Mutating a minibinder against a lipocalin-like protein from Phocaeicola coprophilus

The starting design was an 89-residue helical minibinder that lay with its second and third helices against loops and strands of the target, a lipocalin-like domain-containing protein from Phocaeicola coprophilus. All structures and outcomes described here were computed rather than measured.

Target sequence: MKLKNLFAMTTIALSLIACSSNEPSDPAMEAAKAVANNYEGTFKMYVMNNNVGESAMTVQIKDQKDGKVSLEIPETGSGSMVMSAFSLTDVLVTQNGENYTLSKADTSLVAGNTNLKIQDFTGTVSGSNAQFKMSVTPGSMPMAITCEFTTTQ

Starting design: DLEAIRIALKEFLEYLKRVRAGEISEEEEIPGFIPYAQIFWSFDQAVEDFKAEFGDDEEAKDILRELEELKREFRRLLKELAEYVERAQ

Backbone model:
Amino acid sequence: MKLKNLFAMTTIALSLIACSSNEPSDPAMEAAKAVANNYEGTFKMYVMNNNVGESAMTVQIKDQKDGKVSLEIPETGSGSMVMSAFSLTDVLVTQNGENYTLSKADTSLVAGNTNLKIQDFTGTVSGSNAQFKMSVTPGSMPMAITCEFTTTQ
Amino acid sequence: DLEAIRIALKEFLEYLKRVRAGEISEEEEIPGFIPYAQIFWSFDQAVEDFKAEFGDDEEAKDILRELEELKREFRRLLKELAEYVERAQ
């Protein structure tokens, strides 16, 4: 009797501890789910503060299922300044009330045959609205392209 | 055509050197910067495409070395032009 009761009380205590310590969701996991969507808008590119291109596009934010998201940027630009499609992975999402802040440390990736250096990435999501900004240096270019995406309303 | 691009790049580099030296009217310098960035981008892409197709070819190595040297020189002068434009603002 004593040992069985101790075992039962221990089991209940462990169950209660597990229940009280089990958050129903990871805030980063929920934030990633909340922003995952397709966003339609305008992608603009600037060199030395001069607009060098605008494209209507759909940017997909994908939930990576690890508390982060990826941004799928389609091929953009025109004429002699075309950037291949790329995926910006491991983007952090932080909830600030009803708004979500996207952040990514400076990184490099390959788009088509071109290495892209991506710096100063920032983004926000609120409802169906998204906005991103980053500096992209393709290949060996001596200056960056400032890229901005804004959803259309 | 890489040879045509190489020739055009050399002519363009000589133009930039004259602008830097003050031999060209200042009213011509600012309108030229954006096209120069676009020309450099096209050349950089052409060099990368050449490497992807012929990078393992021993006969291509001398051509690639020359293209990389021209790319470095163009990059340097374009950066100098960009800095000049930035200071003029």

On binder helix 2, Phe33 and Ile34 covered the area around target Val47, Phe40 rested on target Ser140, Met141 and Pro142, and Trp41 lay against target Met81, Pro138 and Met141. From helix 3, Leu78 and Lys79 met target Pro142, while Ala82 and Glu86 met target Met48. Binder Asp44 and Arg75 both hydrogen-bonded to the backbone of target Ser140. Each variant was made from the baseline, the best design up to that point, and compared with it.

K71R was superior by the score and became the baseline. Lys71, on binder helix 3, had only grazed target Ser140, and the arginine did the same, although binder Trp41 gained a contact with target Met83. Arginine keeps the positive charge and spreads it over a broader group, but the contacts at this position did not explain the gain.

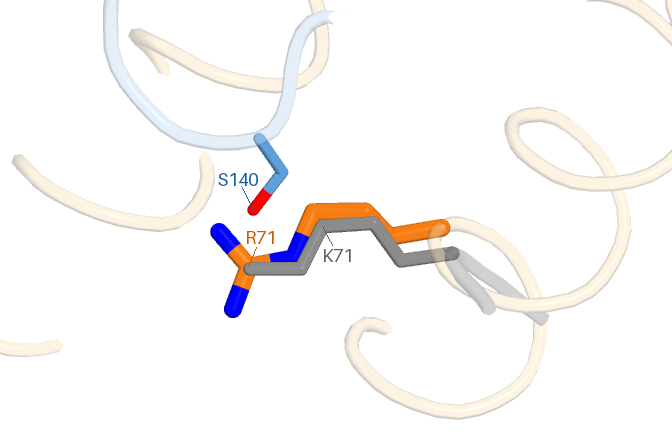
K71R near target Ser140, with the old side chain in gray, the new one in orange and target residues in blue. Here and below, any dashes link polar atoms that lie close in one sampled model; some don't hold up in repeat predictions, and the text doesn't count them.

Q38R, on helix 2, also proved superior and was kept. The glutamine had packed against target Met81. Arginine retained that contact and reached target Val52, packing on it and hydrogen-bonding to its backbone, while binder Ile30 picked up target Met48. The longer side chain probably helped by laying its hydrocarbon stem along nonpolar residues and offering its tip to a backbone carbonyl.

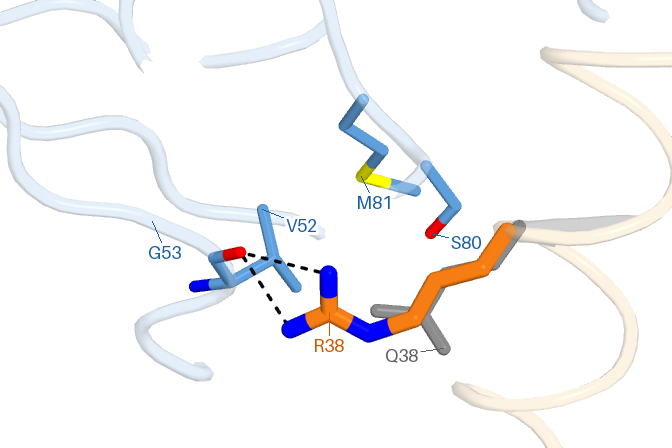
Q38R with target Val52, Gly53, Ser80 and Met81.

P31L gave a superior score and was carried forward. Pro31, on helix 2, had brushed target Asn50, whereas the leucine made no lasting contact with the target. Elsewhere, binder Phe33 gained packing on target Val47, Glu86 gained packing on target Met48, and Gln89 bonded to the Met48 backbone. Binder Ile30 and Ala82 lost Met48, and Ile34 lost Val47. Any benefit was presumably indirect, perhaps from a helix that settled differently without the proline.

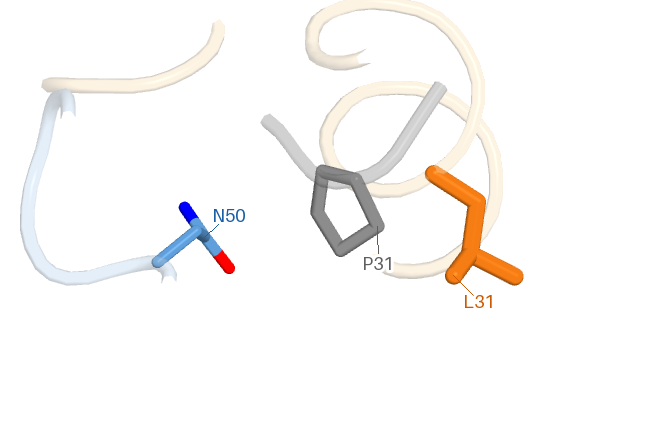
P31L beside target Asn50.

D44S was far inferior by the score. Asp44, on helix 2, had both packed against target Ser140 and bonded to its backbone. Serine still made a hydrogen bond to Ser140 but lost the packing, and binder Arg71 took over from Arg75 in packing against that residue. A short, neutral hydroxyl was apparently a poor substitute for a carboxylate, which is well suited to accepting hydrogen bonds from a loop backbone.

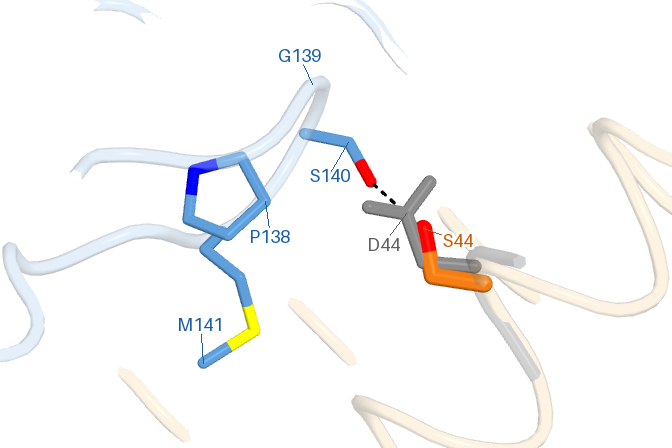
D44S with target Pro138, Gly139, Ser140 and Met141.

W41P+D49Q scored as far inferior, and the model could not place the binder reliably. In the baseline, Trp41 lay against target Met81, Val82, Met83, Pro138, Met141 and Ile145 and bonded to the Val82 backbone, while binder Asp49 bonded to target Asn113. Proline removes the large ring and tends to disrupt a helix, making it the likelier cause, but the two mutations were not tested apart.

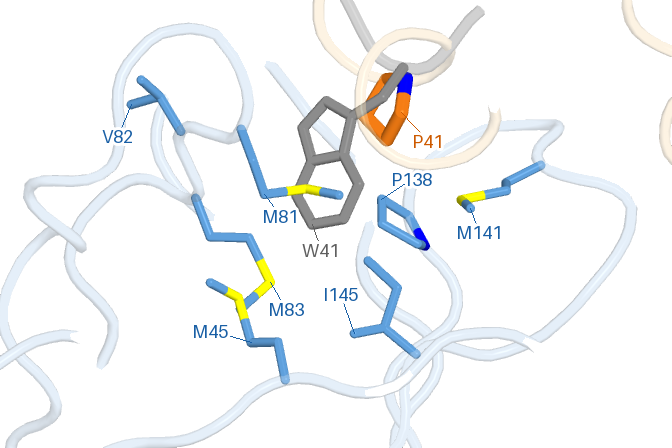
W41P with target Met45, Met81, Val82, Met83, Pro138, Met141 and Ile145.

The pair S42L+E86D was far inferior to the baseline. On helix 2, leucine packed against target Ser80, which Ser42 had touched only lightly. On helix 3, aspartate kept the contact that Glu86 had made with target Met48. These contacts did not account for so large a drop, and neither mutation could be blamed individually.

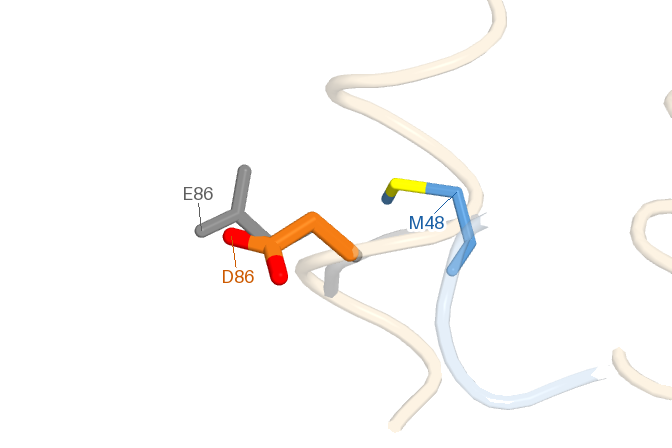
E86D against target Met48.

With K79N, on helix 3, the design was inferior by the score. Both lysine and asparagine packed on target Pro142, but binder Gln89 lost a hydrogen bond that it made to target Asn49 in the baseline. Lysine's long hydrocarbon stem may cover a proline ring better than a short amide does, and lysine is also more favorable in a helix.

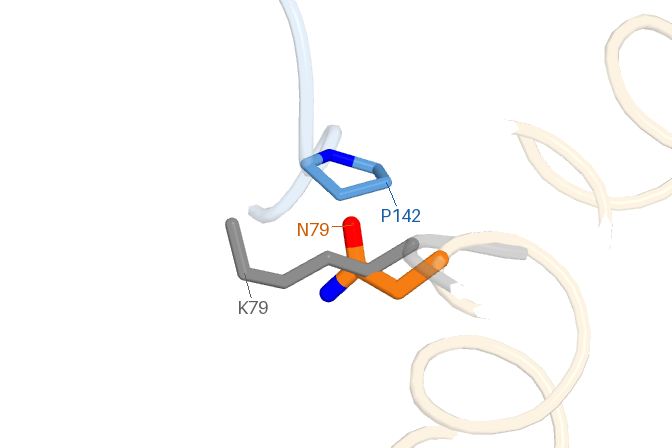
K79N against target Pro142.

R71I came out far inferior, with no trustworthy placement on the target. Arg71 had made only glancing contact with target Ser140, so direct packing explained little. Since lysine and arginine had both supported a complex, the loss of positive charge or the arrival of a branched, nonpolar side chain may have been responsible.

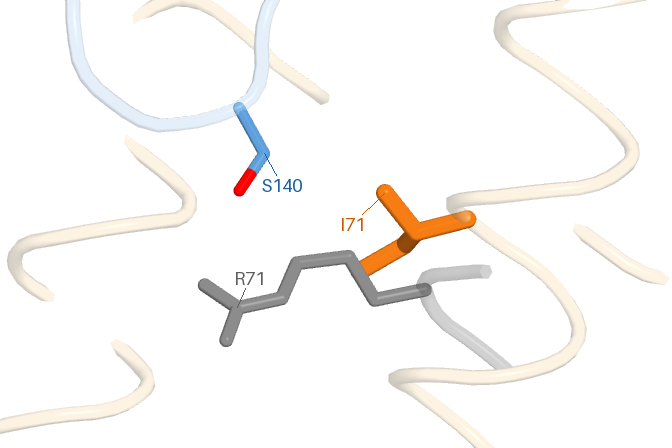
R71I, laid onto the earlier design's pose, near target Ser140.

F40Y, on helix 2, was inferior by the score. Phe40 had packed on target Ser140, Met141 and Pro142. Tyrosine kept the latter two and exchanged the Ser140 packing for a hydrogen bond, and binder Asp44 gained a bond to Ser140 as well. The extra polar contacts did not pay off, suggesting that this loop was better matched by a wholly nonpolar ring.

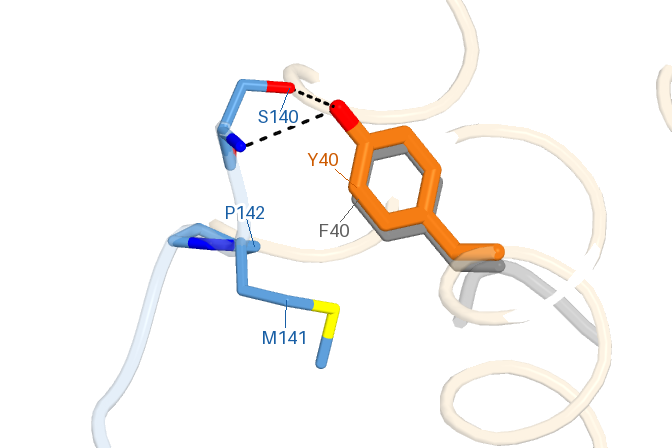
F40Y with target Ser140, Met141 and Pro142.

For D44V+Q45M the score was far inferior, and no dependable complex emerged. Binder Asp44 had bonded to the backbone of target Ser140, and Gln45 to that of target Val82. Neither valine nor methionine has a side chain that could replace those bonds. The result agreed with D44S in suggesting a need for aspartate, though the share due to Q45M remained unknown.

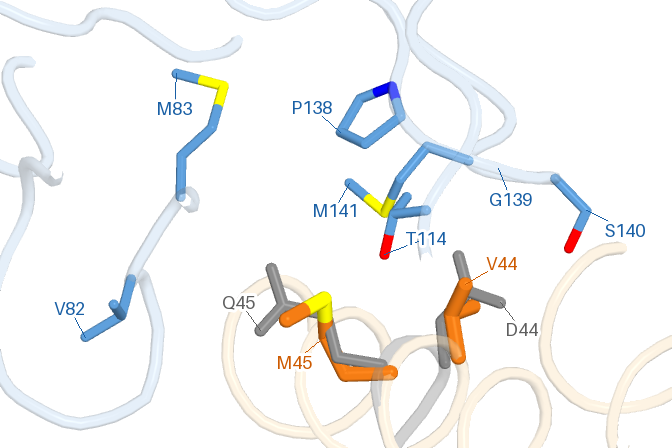
D44V+Q45M with target Val82, Met83, Thr114 and the Pro138 to Met141 stretch.

F33Y left the design far inferior to the baseline. On helix 2, the tyrosine packed against target Val47, Met48 and Met143 just as phenylalanine had, and the only contact lost was the bond from binder Gln89 to target Asn49. The added hydroxyl found no hydrogen-bonding partner on the target, and placing it among nonpolar side chains was plausibly costly.

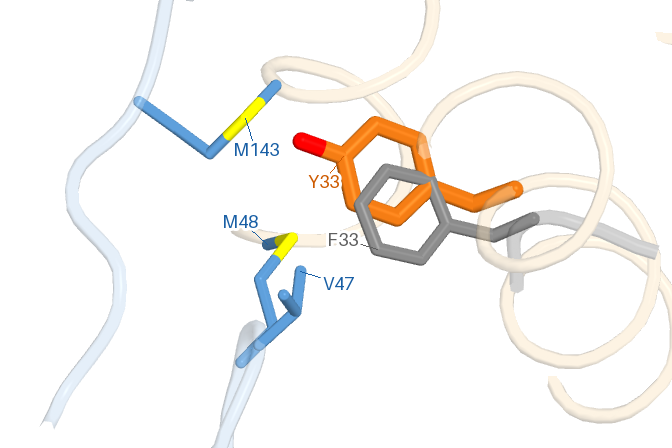
F33Y among target Val47, Met48 and Met143.

A37G, also on helix 2, was far inferior by the score. Ala37 had lightly touched target Met81 and Met141, and glycine reached only Met141. Its binder neighbors lost more: Arg38 no longer packed on target Val52, and Trp41 lost both target Met141 and its bond to the Val82 backbone. Binder Ala82 regained target Met48. Glycine probably loosened the helix that held the larger side chains in position.

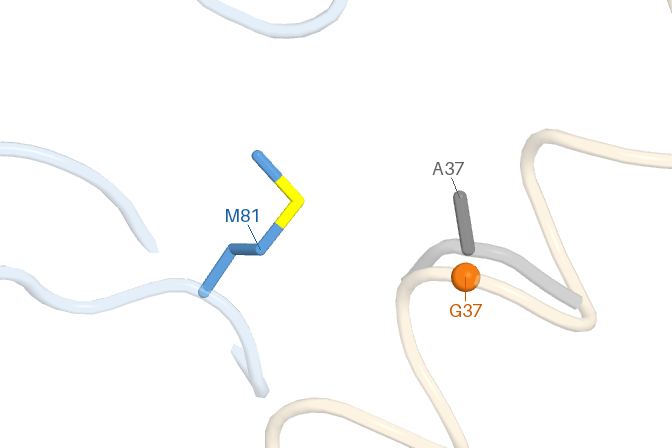
A37G near target Met81.

The score for F40I was far inferior, and the binder's position became uncertain. Isoleucine is nonpolar, but it is shorter than phenylalanine and branches close to the backbone, so it probably could not span target Ser140, Met141 and Pro142 in the same way. Taken with F40Y, this suggested that the flat ring mattered as well as its nonpolar character.

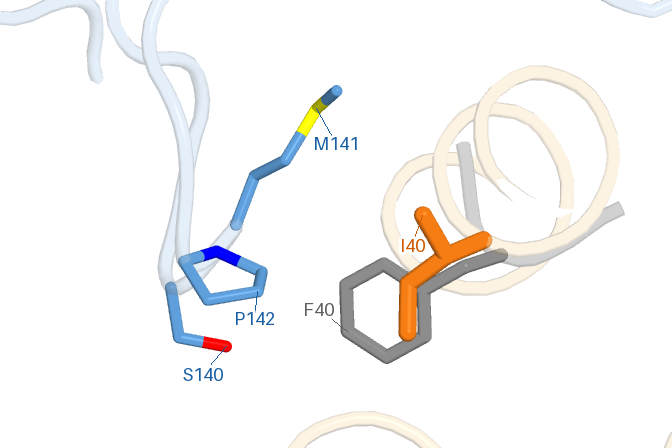
F40I with target Ser140, Met141 and Pro142.

Q89L, at the binder's C-terminus, was inferior to the baseline. Glutamine had hydrogen-bonded to target Asn49 and the backbone of target Met48, whereas leucine simply packed on Met48. At this edge of the interface, nonpolar contact seemed not to make up for the lost bonds.

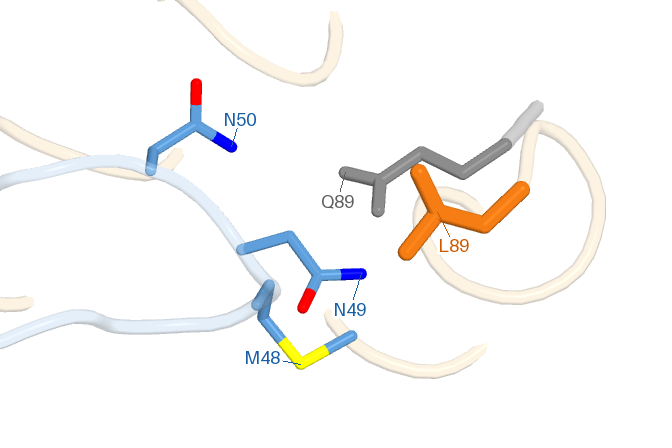
Q89L with target Met48, Asn49 and Asn50.

R71E was far inferior by the score and yielded no reliable complex. The arginine's faint contact with target Ser140 again offered little explanation. Glutamate is polar and suits a helix, so its result alongside that of isoleucine pointed toward a preference for positive charge, possibly to balance nearby acidic groups such as binder Asp44.

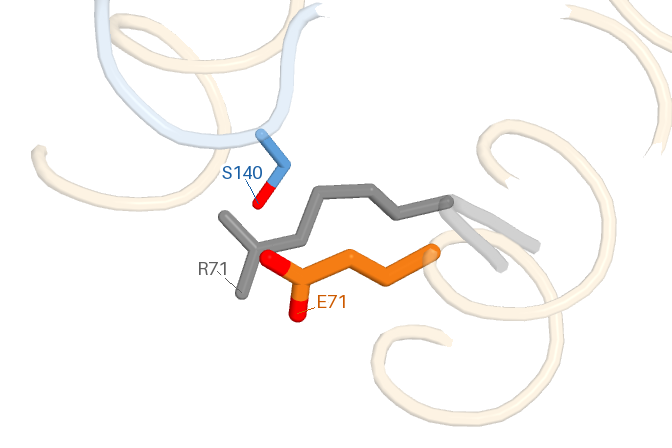
R71E, laid onto the earlier design's pose, near target Ser140.

W41F+E48D, both on helix 2, was superior by the score and became the baseline. Phenylalanine kept all of the tryptophan's packing partners, although it could not bond to the backbone of target Val82. Binder Glu48 had packed on target Asn113, and the aspartate hydrogen-bonded to target Thr114. Binder Asp44 gained packing on target Gly139, while Gln89 lost its bond to target Asn49. The tryptophan's hydrogen bond was evidently dispensable in this combination, but neither mutation could be credited alone.

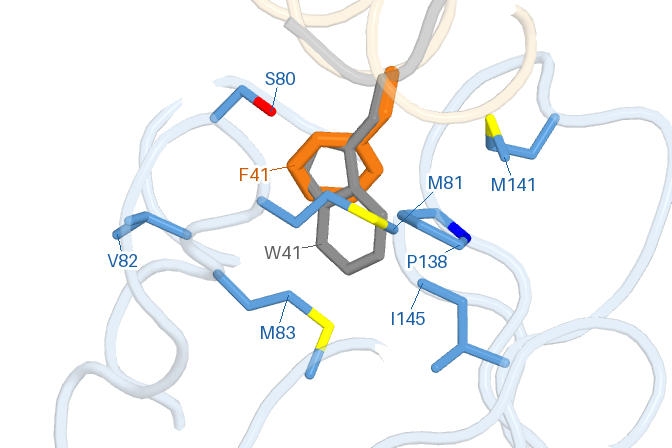
W41F with target Ser80, Met81, Val82, Met83, Pro138, Met141 and Ile145.

D1S+F12L scored as superior and was retained. Neither position, one at the binder's N-terminus and the other on helix 1, made a persistent target contact before or after. The only interface change was that binder Ile34 regained target Val47. An effect on the binder's own fold or charge was possible, but the contacts did not establish a cause or separate the two mutations.

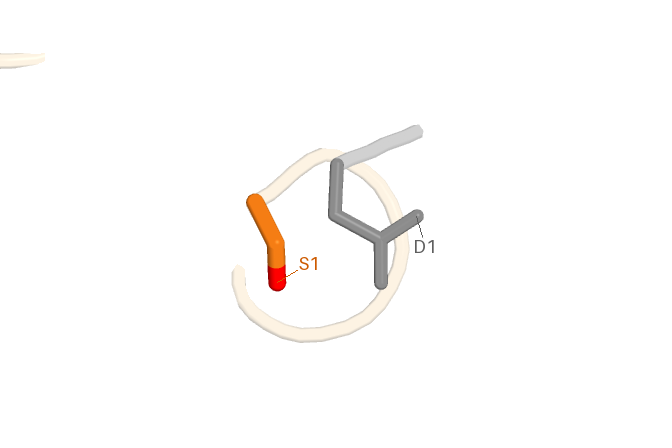
D1S, with no target residue close enough to be drawn.

That variant was the best design overall. It carried D1S, F12L, P31L, Q38R, W41F, E48D and K71R, was far superior to the start by the score, and had a confidently predicted interface.

Final design: SLEAIRIALKELLEYLKRVRAGEISEEEEILGFIPYARIFFSFDQAVDDFKAEFGDDEEAKDILRELEELRREFRRLLKELAEYVERAQ

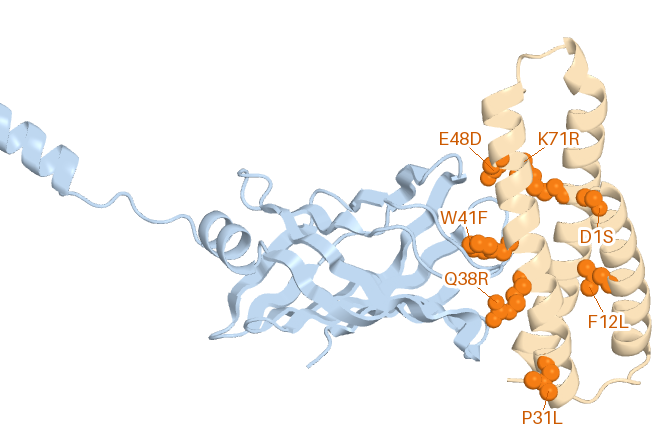
The whole final complex, with the target in pale blue, the binder in pale orange and side chains that differ from the start as orange spheres.

For this target, the predictions favored an intact helix 2 presenting nonpolar rings to a methionine-rich surface. Binder Phe33, beside Ile34, covered target Val47, Met48 and Met143, and Phe40 covered target Ser140 to Pro142. An aromatic residue at binder position 41, phenylalanine in the best design, lay between the target's Met81 to Met83 loop and its Pro138, Met141 and Ile145. From helix 3, Leu78 and the long Lys79 covered target Pro142, and Val85 and Glu86 met target Met48.

Around that core, the predictions favored polar side chains able to reach the target's backbone: binder Arg38 to Val52, Ser42 to Ser80, Gln45 to Val82, and Asp44 and Arg75 to Ser140. Binder Asp48 and Asp49 bonded to target Thr114 and Asn113, respectively. Binder position 71 did best with a positive charge, especially arginine, despite making little contact.

The predictions disfavored tyrosine at binder positions 33 and 40, isoleucine at 40, glycine at 37, serine at 44, isoleucine or glutamate at 71, asparagine at 79 and leucine at 89. Proline at 41, valine at 44 and the other mutations in the inferior pairs were suspect, but were tested only in combination.